Scientist: The target is a transcriptional regulator from the Bacteroidota/Chlorobiota group.

Target sequence: MRLKKFNIEYGKTIFKSFSDVSRIRILNILSKKKEVSISDLEMILNFTQTKTSRHIYYLKNSGLLNSKNEDQFIFYSLREEALDIIDQIFEFLDKDDQLKKDLETYDTMYSNRELAKNKIELKTWK

Starting nanobody, numbered sequentially: QVQLVESGGGLVQAEGSLRLSCLVSGDPSDYLYMGWYRQAPGKQREFVARIFESGDITYADSVRGRFTISKDNSKKTLYLQMGSLQPEDTAVYYCRLRDSRSYWGQGTQVTVSS

A model of the two together, with the target as the first chain:
């Protein structure tokens, strides 16, 4: 399903996506970083693969995510039509300590070259 | 502290080109993304283009292939190169910078005549 208009169904999908703390934490990262892999989310959020996959597929089947393949990784990003609404919600939530910690963990892992995007960059060096 | 000033709008004929600029004052070094939005009369403000701090870029479907977003860090300026302009592109164009909150410019008018 693709969300192309602001209507009741679009609003319902947004509210349902925010009705789970694990999905809120995933959506926060996606609203502030262009894209992430499932393995990145496992490490950043300390989720199991099963939990991460379930929530990512929920969000994708809801029409909120794009995916792309690059090397052996699948990257997920928010669709542009959804990003601004979701980002506005996070302007209210950005003071939350867990959400701040999640982004700090992302930044730390990026600096330590532990994210999927880092591993792709390494393959182009030698 | 952070202020955004758009420029480069104006009147242009259909199929023409225009380049918008957004001068950023203050220190935007920790921003998440910058972008361009537009609002036509009687419509809601809509997304046009976004560039993330990482350099990744996204476009609205309606402008993909016609518009190009770019940034010149040395000039603290965000650009929107608009090509193949159509009357439907007529709007006030706004620059946005997102860090922990959103900063918006005052807008620049773009009018595309047929």
């Amino acid at each position: 399903m693709r969300l192309k208009k602001f209507n009741i169904e679009y609003g319902k999908t947004i509210f349902k996506s925010f009705s789970d703390v694990s999905r809120i934490r995933i959506l926060n990262i996606l609203s502030k970083k262009k894209e992430v892999s499932i393995s990145d989310l496992e490490m950043i959020l300390n989720f199991t693969q099963t939990k991460t996959s379930r929530h990512i597929y929920y969000l994708k089947n809801s029409g909120l995510l794009n995916s792309k393949n690059e090397d052996q990784f699948i990257f997920y990003s928010l669709r542009e039509e959804a990003l601004d609404i979701i980002d506005q919600i996070f302007e209210f939530l950005d003071k939350d300590d867990q959400l701040k910690k999640d982004l700090e963990t992302y930044d730390t892992m990026y600096s330590n070259r532990e994210l999927a995007k880092n591993k792709i960059e390494l393959k182009t060096w030698k | 502290q952070v202020q955004l000033v758009e420029s480069g709008g104006g009147l242009v004929q259909a199929e023409g080109s225009l380049r918008l600029s957004c001068l950023v004052s203050g220190d935007p070094s920790d921003y998440l993304y910058m972008g361009w939005y537009r609002q036509a009369p009687g419509k809601q403000r809509e997304f046009v283009a976004r560039i993330f701090e990482s350099g990744d870029i996204t476009y609205a479907d309606s402008v993909r292939g016609r518009f190009t977003i770019s940034k010149d860090n040395s000039k603290k300026t965000l650009y929107l190169q608009m090509g193949s302009l159509q009357p439907e592109d007529t709007a006030v164009y706004y620059c946005r910078l997102r860090d922990s909150r959103s900063y918006w410019g005052q807008g620049t008018q773009v009018t595309v005549s047929s």

Colleague: The structures and outcomes here are model predictions, plausible but untested by experiment.

Scientist: Take the nanobody substitutions Y33→W/D56→S/S102→T. Y33 touches target L83 and hydrogen-bonds to D87, D56 rests on target K34, and S102 hydrogen-bonds to target E91. Is the predicted effect beneficial, detrimental or neutral?

Colleague: Detrimental. The mutant has no reliable pose, so its contacts cannot explain why. The starting design remains the incumbent, our best so far.

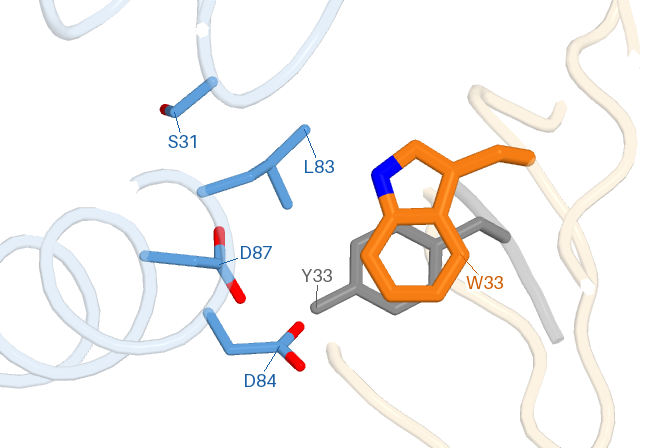
Y33→W near target L83 and D87, with the old side chain gray, the new one orange and target residues blue. Each close-up shows one of several predicted models, with close polar atoms joined by dashes; only those that persist from model to model count as bonds in the text.

Scientist: Y33→W/F52→Y/T58→L? F52 and T58 both lie against target K34, and T58 hydrogen-bonds to target E80. Is this predicted to outperform the incumbent at binding?

Colleague: Yes, by far, and it becomes the incumbent. Y52 spreads across target K32, K33 and K34, L58 meets target L83, and W33 grazes target S31, K32 and D87. An aromatic face suits the long hydrocarbon stems of lysines, which may contribute, though no substitution is isolated.

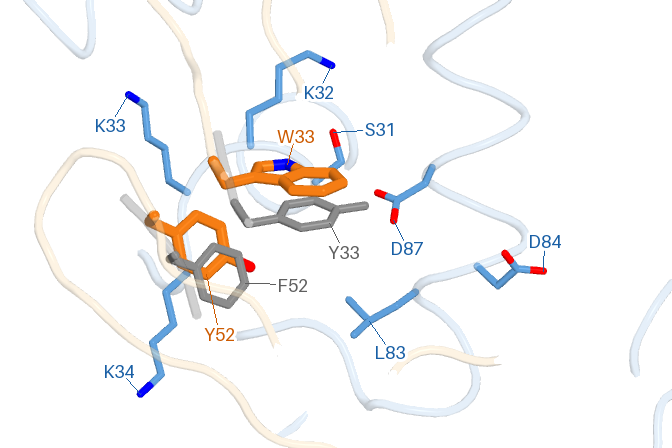
F52→Y and Y33→W with target S31 through K34, L83 and D87.

Scientist: W33→Y/R50→Y/R96→K? Besides W33's light contacts, R50 forms a salt bridge with target D87, and R96 with target D87 and E91. How does the predicted favorability of binding change?

Colleague: It falls steeply, and no dependable pose emerges. Losing arginines that face acidic residues is a plausible cause.

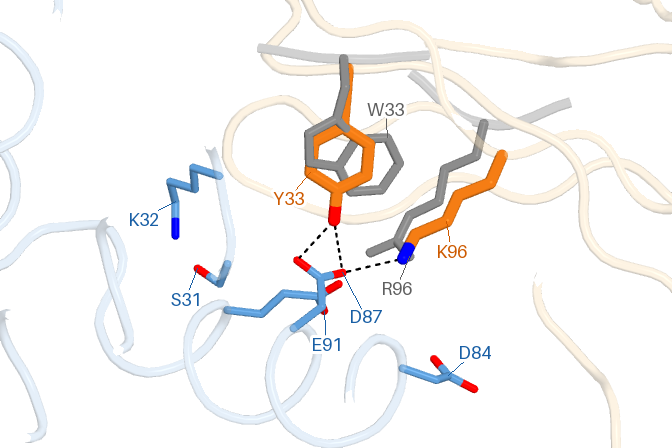
R96→K and W33→Y near target K32, D84, D87 and E91.

Scientist: I57→T/R96→K/R98→S? I57's backbone hydrogen-bonds to target K34. R96 has those same bridges, and R98 pairs with target D94 while sitting near the positive target K32. Which label does the prediction earn?

Colleague: Strongly detrimental, with no settled pose. Serine loses the charge, and lysine keeps it but lacks arginine's broad hydrogen-bonding head. Either could matter.

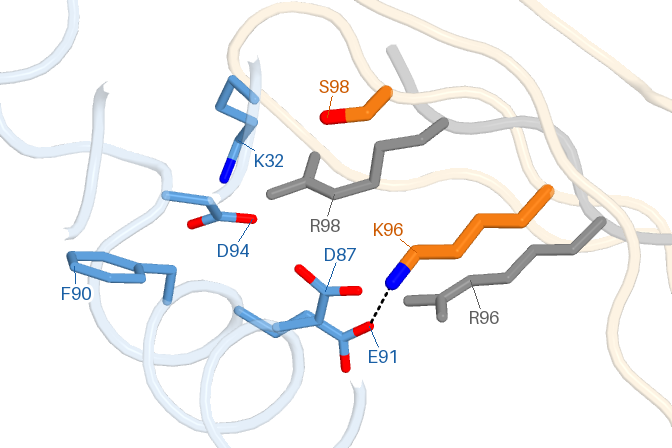
R98→S and R96→K near target D87, E91 and D94.

Scientist: D56→S/L58→I? D56 touches target K34 and bridges to K117, while L58 leans on target L83. Should this outperform the incumbent?

Colleague: No, it is predicted to underperform. Both new residues touch target K34, and I58 keeps target L83, but the K117 bridge disappears. That is the likelier cost.

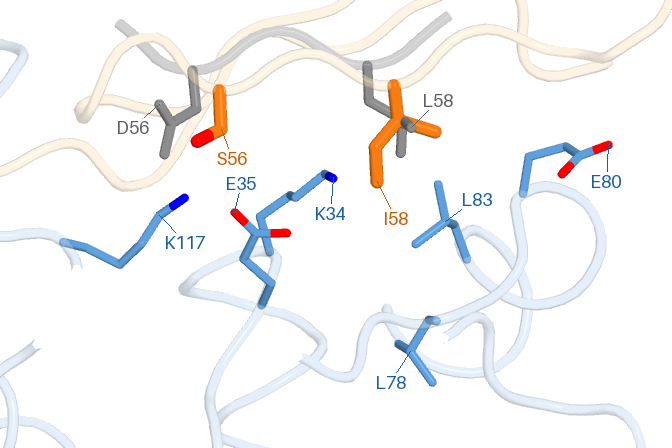
L58→I and D56→S near target K34, L83 and K117.

Scientist: Y52→L/I57→Q/S102→R? Y52 covers the target's K32–K34 lysines, I57 bonds to target K34, and S102 to target E91. What happens to computed favorability?

Colleague: It drops sharply, and the pose becomes uncertain. Leucine may be a poor replacement for a flat ring, although the other substitutions could share the blame.

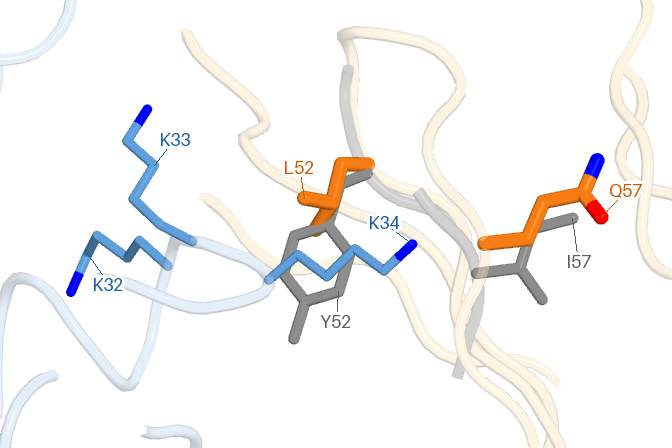
Y52→L and I57→Q beside target K32, K33 and K34.

Scientist: I57→T/L58→T, where the old residues contact target K34 and L83 respectively. Beneficial, detrimental or neutral?

Colleague: Neutral in the prediction, so the incumbent stays. The bond to target K34 survives, as it uses the backbone. T58 gives up target L83 for a hydrogen bond to E80, apparently an even trade.

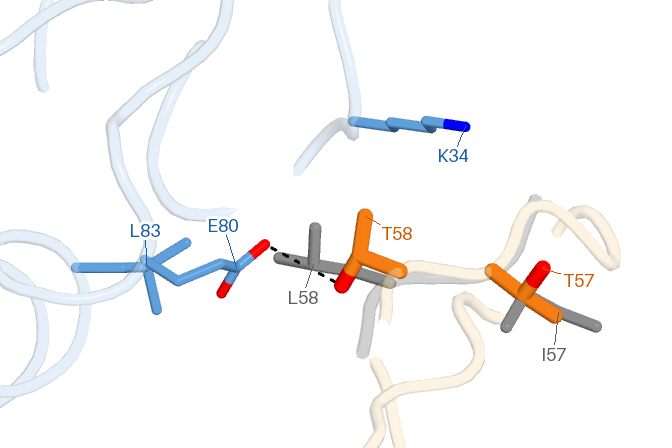
L58→T and I57→T near target K34, E80 and L83.

Scientist: L32→Y/E53→D/S102→T? L32 rests on target K32, E53 has no lasting contact, and S102 bonds to target E91. Does the model put this ahead?

Colleague: Yes, and it becomes the incumbent. Y32 also reaches target L103, D53 bridges to target K33, and T102 adds a backbone bond to target E91. The pose shifts, bringing nanobody Y37 and R50 to target E80 and pulling L58 off target L83. Any of the added contacts may help.

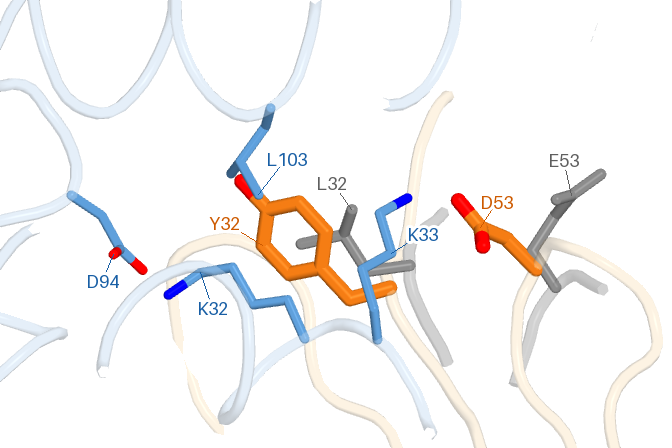
L32→Y and E53→D near target K32, K33 and L103.

Scientist: W33→Y/D56→S/I57→T? W33 now bonds to the backbone of target S31 and touches L83. D56 contacts target K34 and K117, and I57 target K34. Which way does predicted favorability move?

Colleague: Down. T57 keeps its bond and Y33 finds target D87, but W33's contacts and the bridge to target K117 are gone. Every mutant with S56 has lost ground, suggesting that the acid is useful.

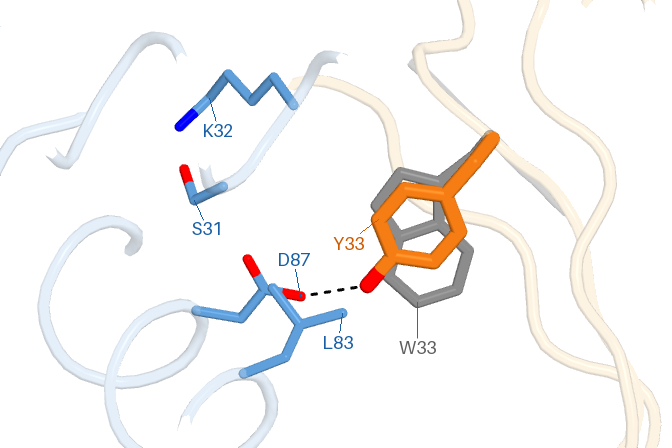
W33→Y near target S31, K32, L83 and D87.

Scientist: Y32→W/Y52→E/S100→H? Y32 lies on target K32 and L103, Y52 on the target lysines, and S100 skims target E91 and D94. How would you label the prediction?

Colleague: Strongly detrimental, without a credible pose. Glutamate complements lysine's charge, but perhaps cannot replace the ring's packing surface.

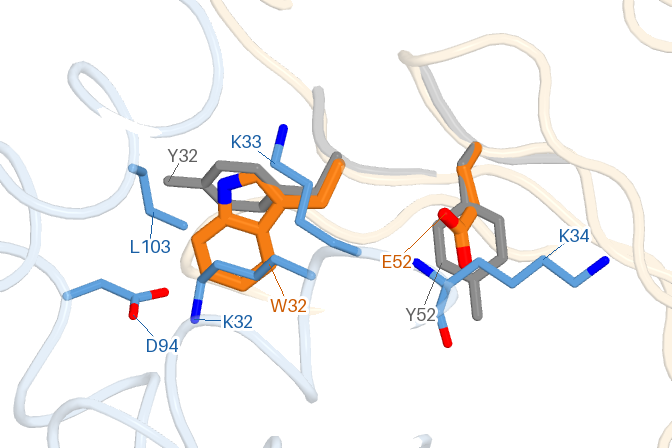
Y32→W and Y52→E overlaid on the incumbent's pose, near target K32 through K34 and L103.

Scientist: Y32→E/R98→Y? Y32 has those same partners, and R98 bridges to target D87 and D94. Is this expected to bind better?

Colleague: No, far worse. In a shifted pose, E32 keeps target K32 but loses L103. Y98 touches target K32 and E91 and hydrogen-bonds to D94, which probably cannot make up for the salt bridges.

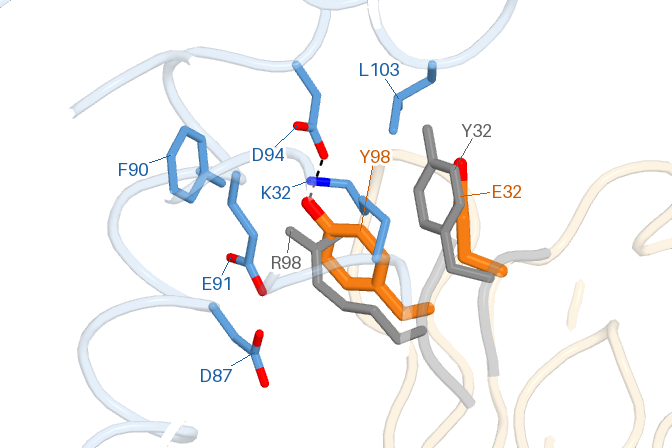
R98→Y and Y32→E near target K32, D87, E91, D94 and L103.

Scientist: R50→H/R98→L/S100→D? R50 pairs with target E80, R98 with target D87 and D94, and S100 brushes target E91 and D94. How is modelled favorability affected?

Colleague: It plunges, and no pose is trustworthy. Removing positive charge and adding negative charge probably suits this acidic surface badly.

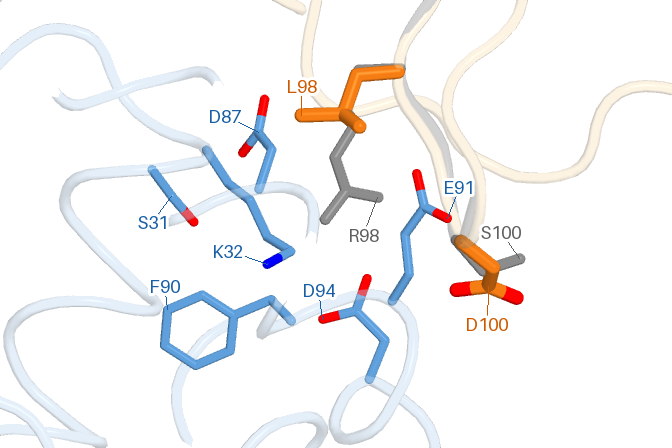
R98→L and S100→D overlaid on the incumbent's pose, near target D87, E91 and D94.

Scientist: Y32→Q/Y52→L? Together these tyrosines cover target K32 through K34 and L103. Beneficial, detrimental or neutral?

Colleague: Heavily detrimental by prediction, with the pose unresolved. Both rings are gone from the lysine patch, so lost packing is a reasonable guess.

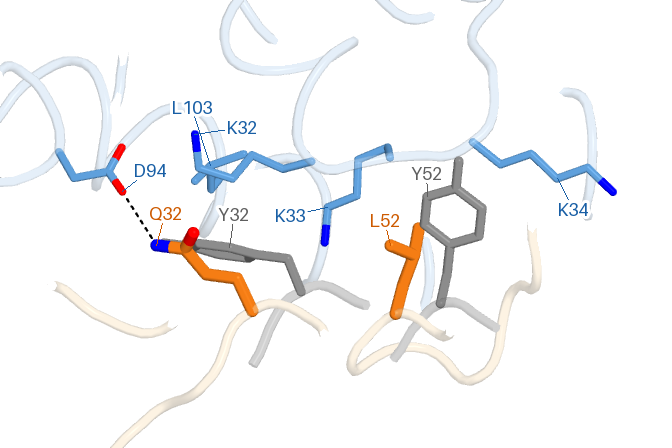
Y52→L and Y32→Q near target K32 through K34 and L103.

Scientist: R50→L/I57→M/R101→K? R50 bridges to target E80, I57 bonds to target K34, and R101 just reaches target E91. Does it beat the incumbent?

Colleague: No, predicted binding is weaker. The pose moves, L50 only grazes target L83, M57 only grazes target K34, and K101 has no steady partner. Nanobody R64 takes over target E80, but apparently cannot offset the losses, which include D56's bridge to target K117.

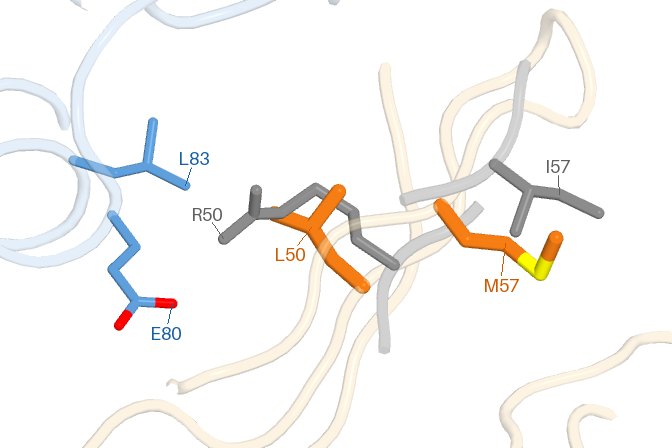
R50→L and I57→M, with target E80 and L83.

Scientist: W33→K/Y52→W/D56→E? W33 contacts target S31 and L83, Y52 the target lysines, and D56 target K34 and K117. What does predicted favorability do?

Colleague: It is essentially unaffected, and the incumbent stays. K33 on the nanobody keeps the bond to target S31 and bridges to D87. W52 still covers target K33 and K34, while E56 loses target K117 and nears the like-charged E35. Gains and losses may cancel.

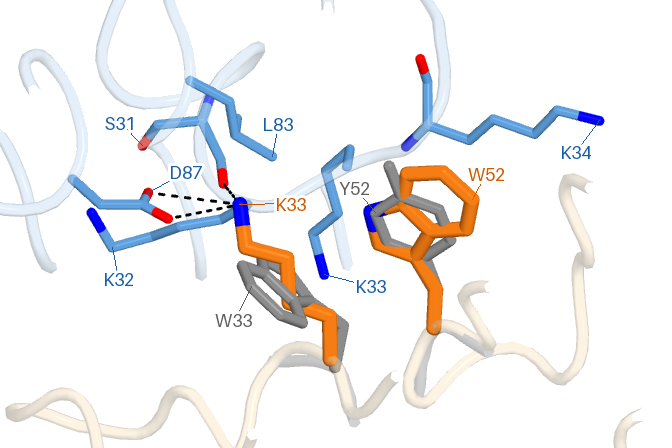
W33→K and Y52→W near target S31 through K34, L83 and D87.

Scientist: Y32→N/W33→Y/Y52→K? The old rings span target S31 through K34, L83 and L103. Which label applies?

Colleague: The prediction is strongly detrimental, with no convincing pose. Aromatic surface shrinks, and a lysine at 52 would probably repel the target's lysines.

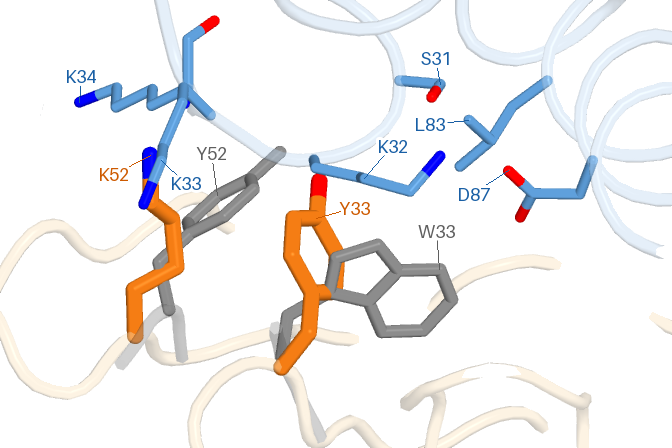
W33→Y and Y52→K overlaid on the incumbent's pose, near target S31 through K34.

Scientist: S29→F/D99→S? S29 has no stable contact, and D99 lightly touches target D94. Is this predicted to outperform?

Colleague: Yes, and it becomes the incumbent. Neither new residue steadily touches the target, so contacts do not explain the gain. Removing an acid near target D94 might ease repulsion.

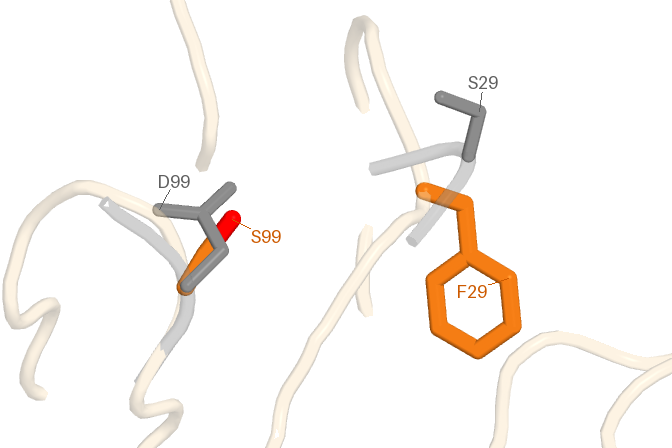
D99→S and S29→F, with no target residue close enough to draw.

Scientist: Y52→L/L58→A/S100→V? Y52 lies across the target lysines, L58 skims target K34, and S100 skims target E91 and D94. How does computed favorability respond?

Colleague: It falls a long way, without a clear pose. Every mutant with L52 has done this, which points toward the missing ring without isolating it.

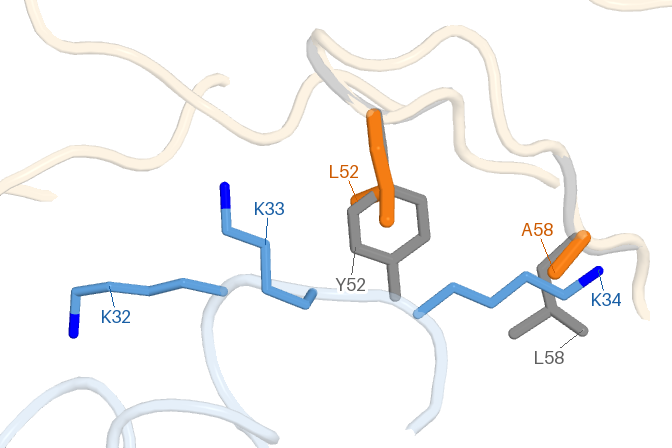
Y52→L and L58→A overlaid on the incumbent's pose, beside target K32 through K34.

Scientist: Y32→W/S100→K/T102→H? Y32 touches target K32 and L103, S100 is at the edge of target E91 and D94, and T102 hydrogen-bonds to target E91. What is the predicted label?

Colleague: Strongly detrimental. W32 adds target D94, K100 stays peripheral, and H102 touches target D87 and E91 and bonds to D87's backbone. The lost hydrogen bonds to target E91 may matter, but the contacts do not readily explain so large a drop.

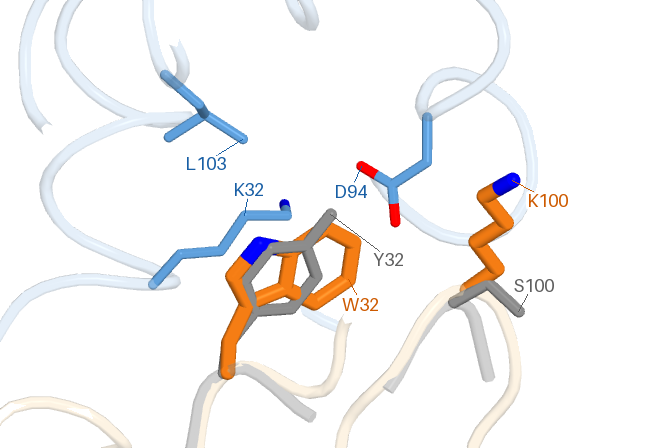
Y32→W and S100→K near target K32, D94 and L103.

Scientist: Which design comes out best overall?

Colleague: The one carrying S29→F/L32→Y/Y33→W/F52→Y/E53→D/T58→L/D99→S/S102→T. It is predicted to bind far better than the start, with a confidently modelled interface.

Final sequence: QVQLVESGGGLVQAEGSLRLSCLVSGDPFDYYWMGWYRQAPGKQREFVARIYDSGDILYADSVRGRFTISKDNSKKTLYLQMGSLQPEDTAVYYCRLRSSRTYWGQGTQVTVSS

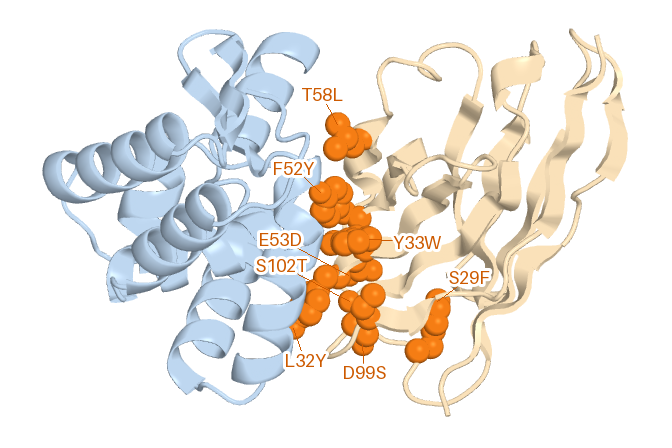
The final complex, with the target pale blue, the nanobody pale orange and side chains that differ from the start as orange spheres.

Scientist: What does this target want from a binder?

Colleague: The predictions favor aromatic rings against its lysines and arginines against its acidic helix. On the nanobody, that means tyrosine at 32 over target K32 and L103, and an aromatic at 52 over target K32 through K34. Tryptophan at 33 reaches target S31 and L83, though lysine is tolerated there in one combination.

Arginines at 50, 96 and 98 pair with target E80, D84 and D87, supported by nanobody Y37 and F47 at target E80. Aspartate at 56 suits target K117, and a small hydroxyl side chain at 102 suits target E91. Position 57 binds through its backbone, and it and 58 accept threonine together.

The predictions discourage replacing those arginines, removing the rings at 32 or 52, putting serine at 56, or placing bulky residues at 102. Because the substitutions always come in groups, each preference remains an inference.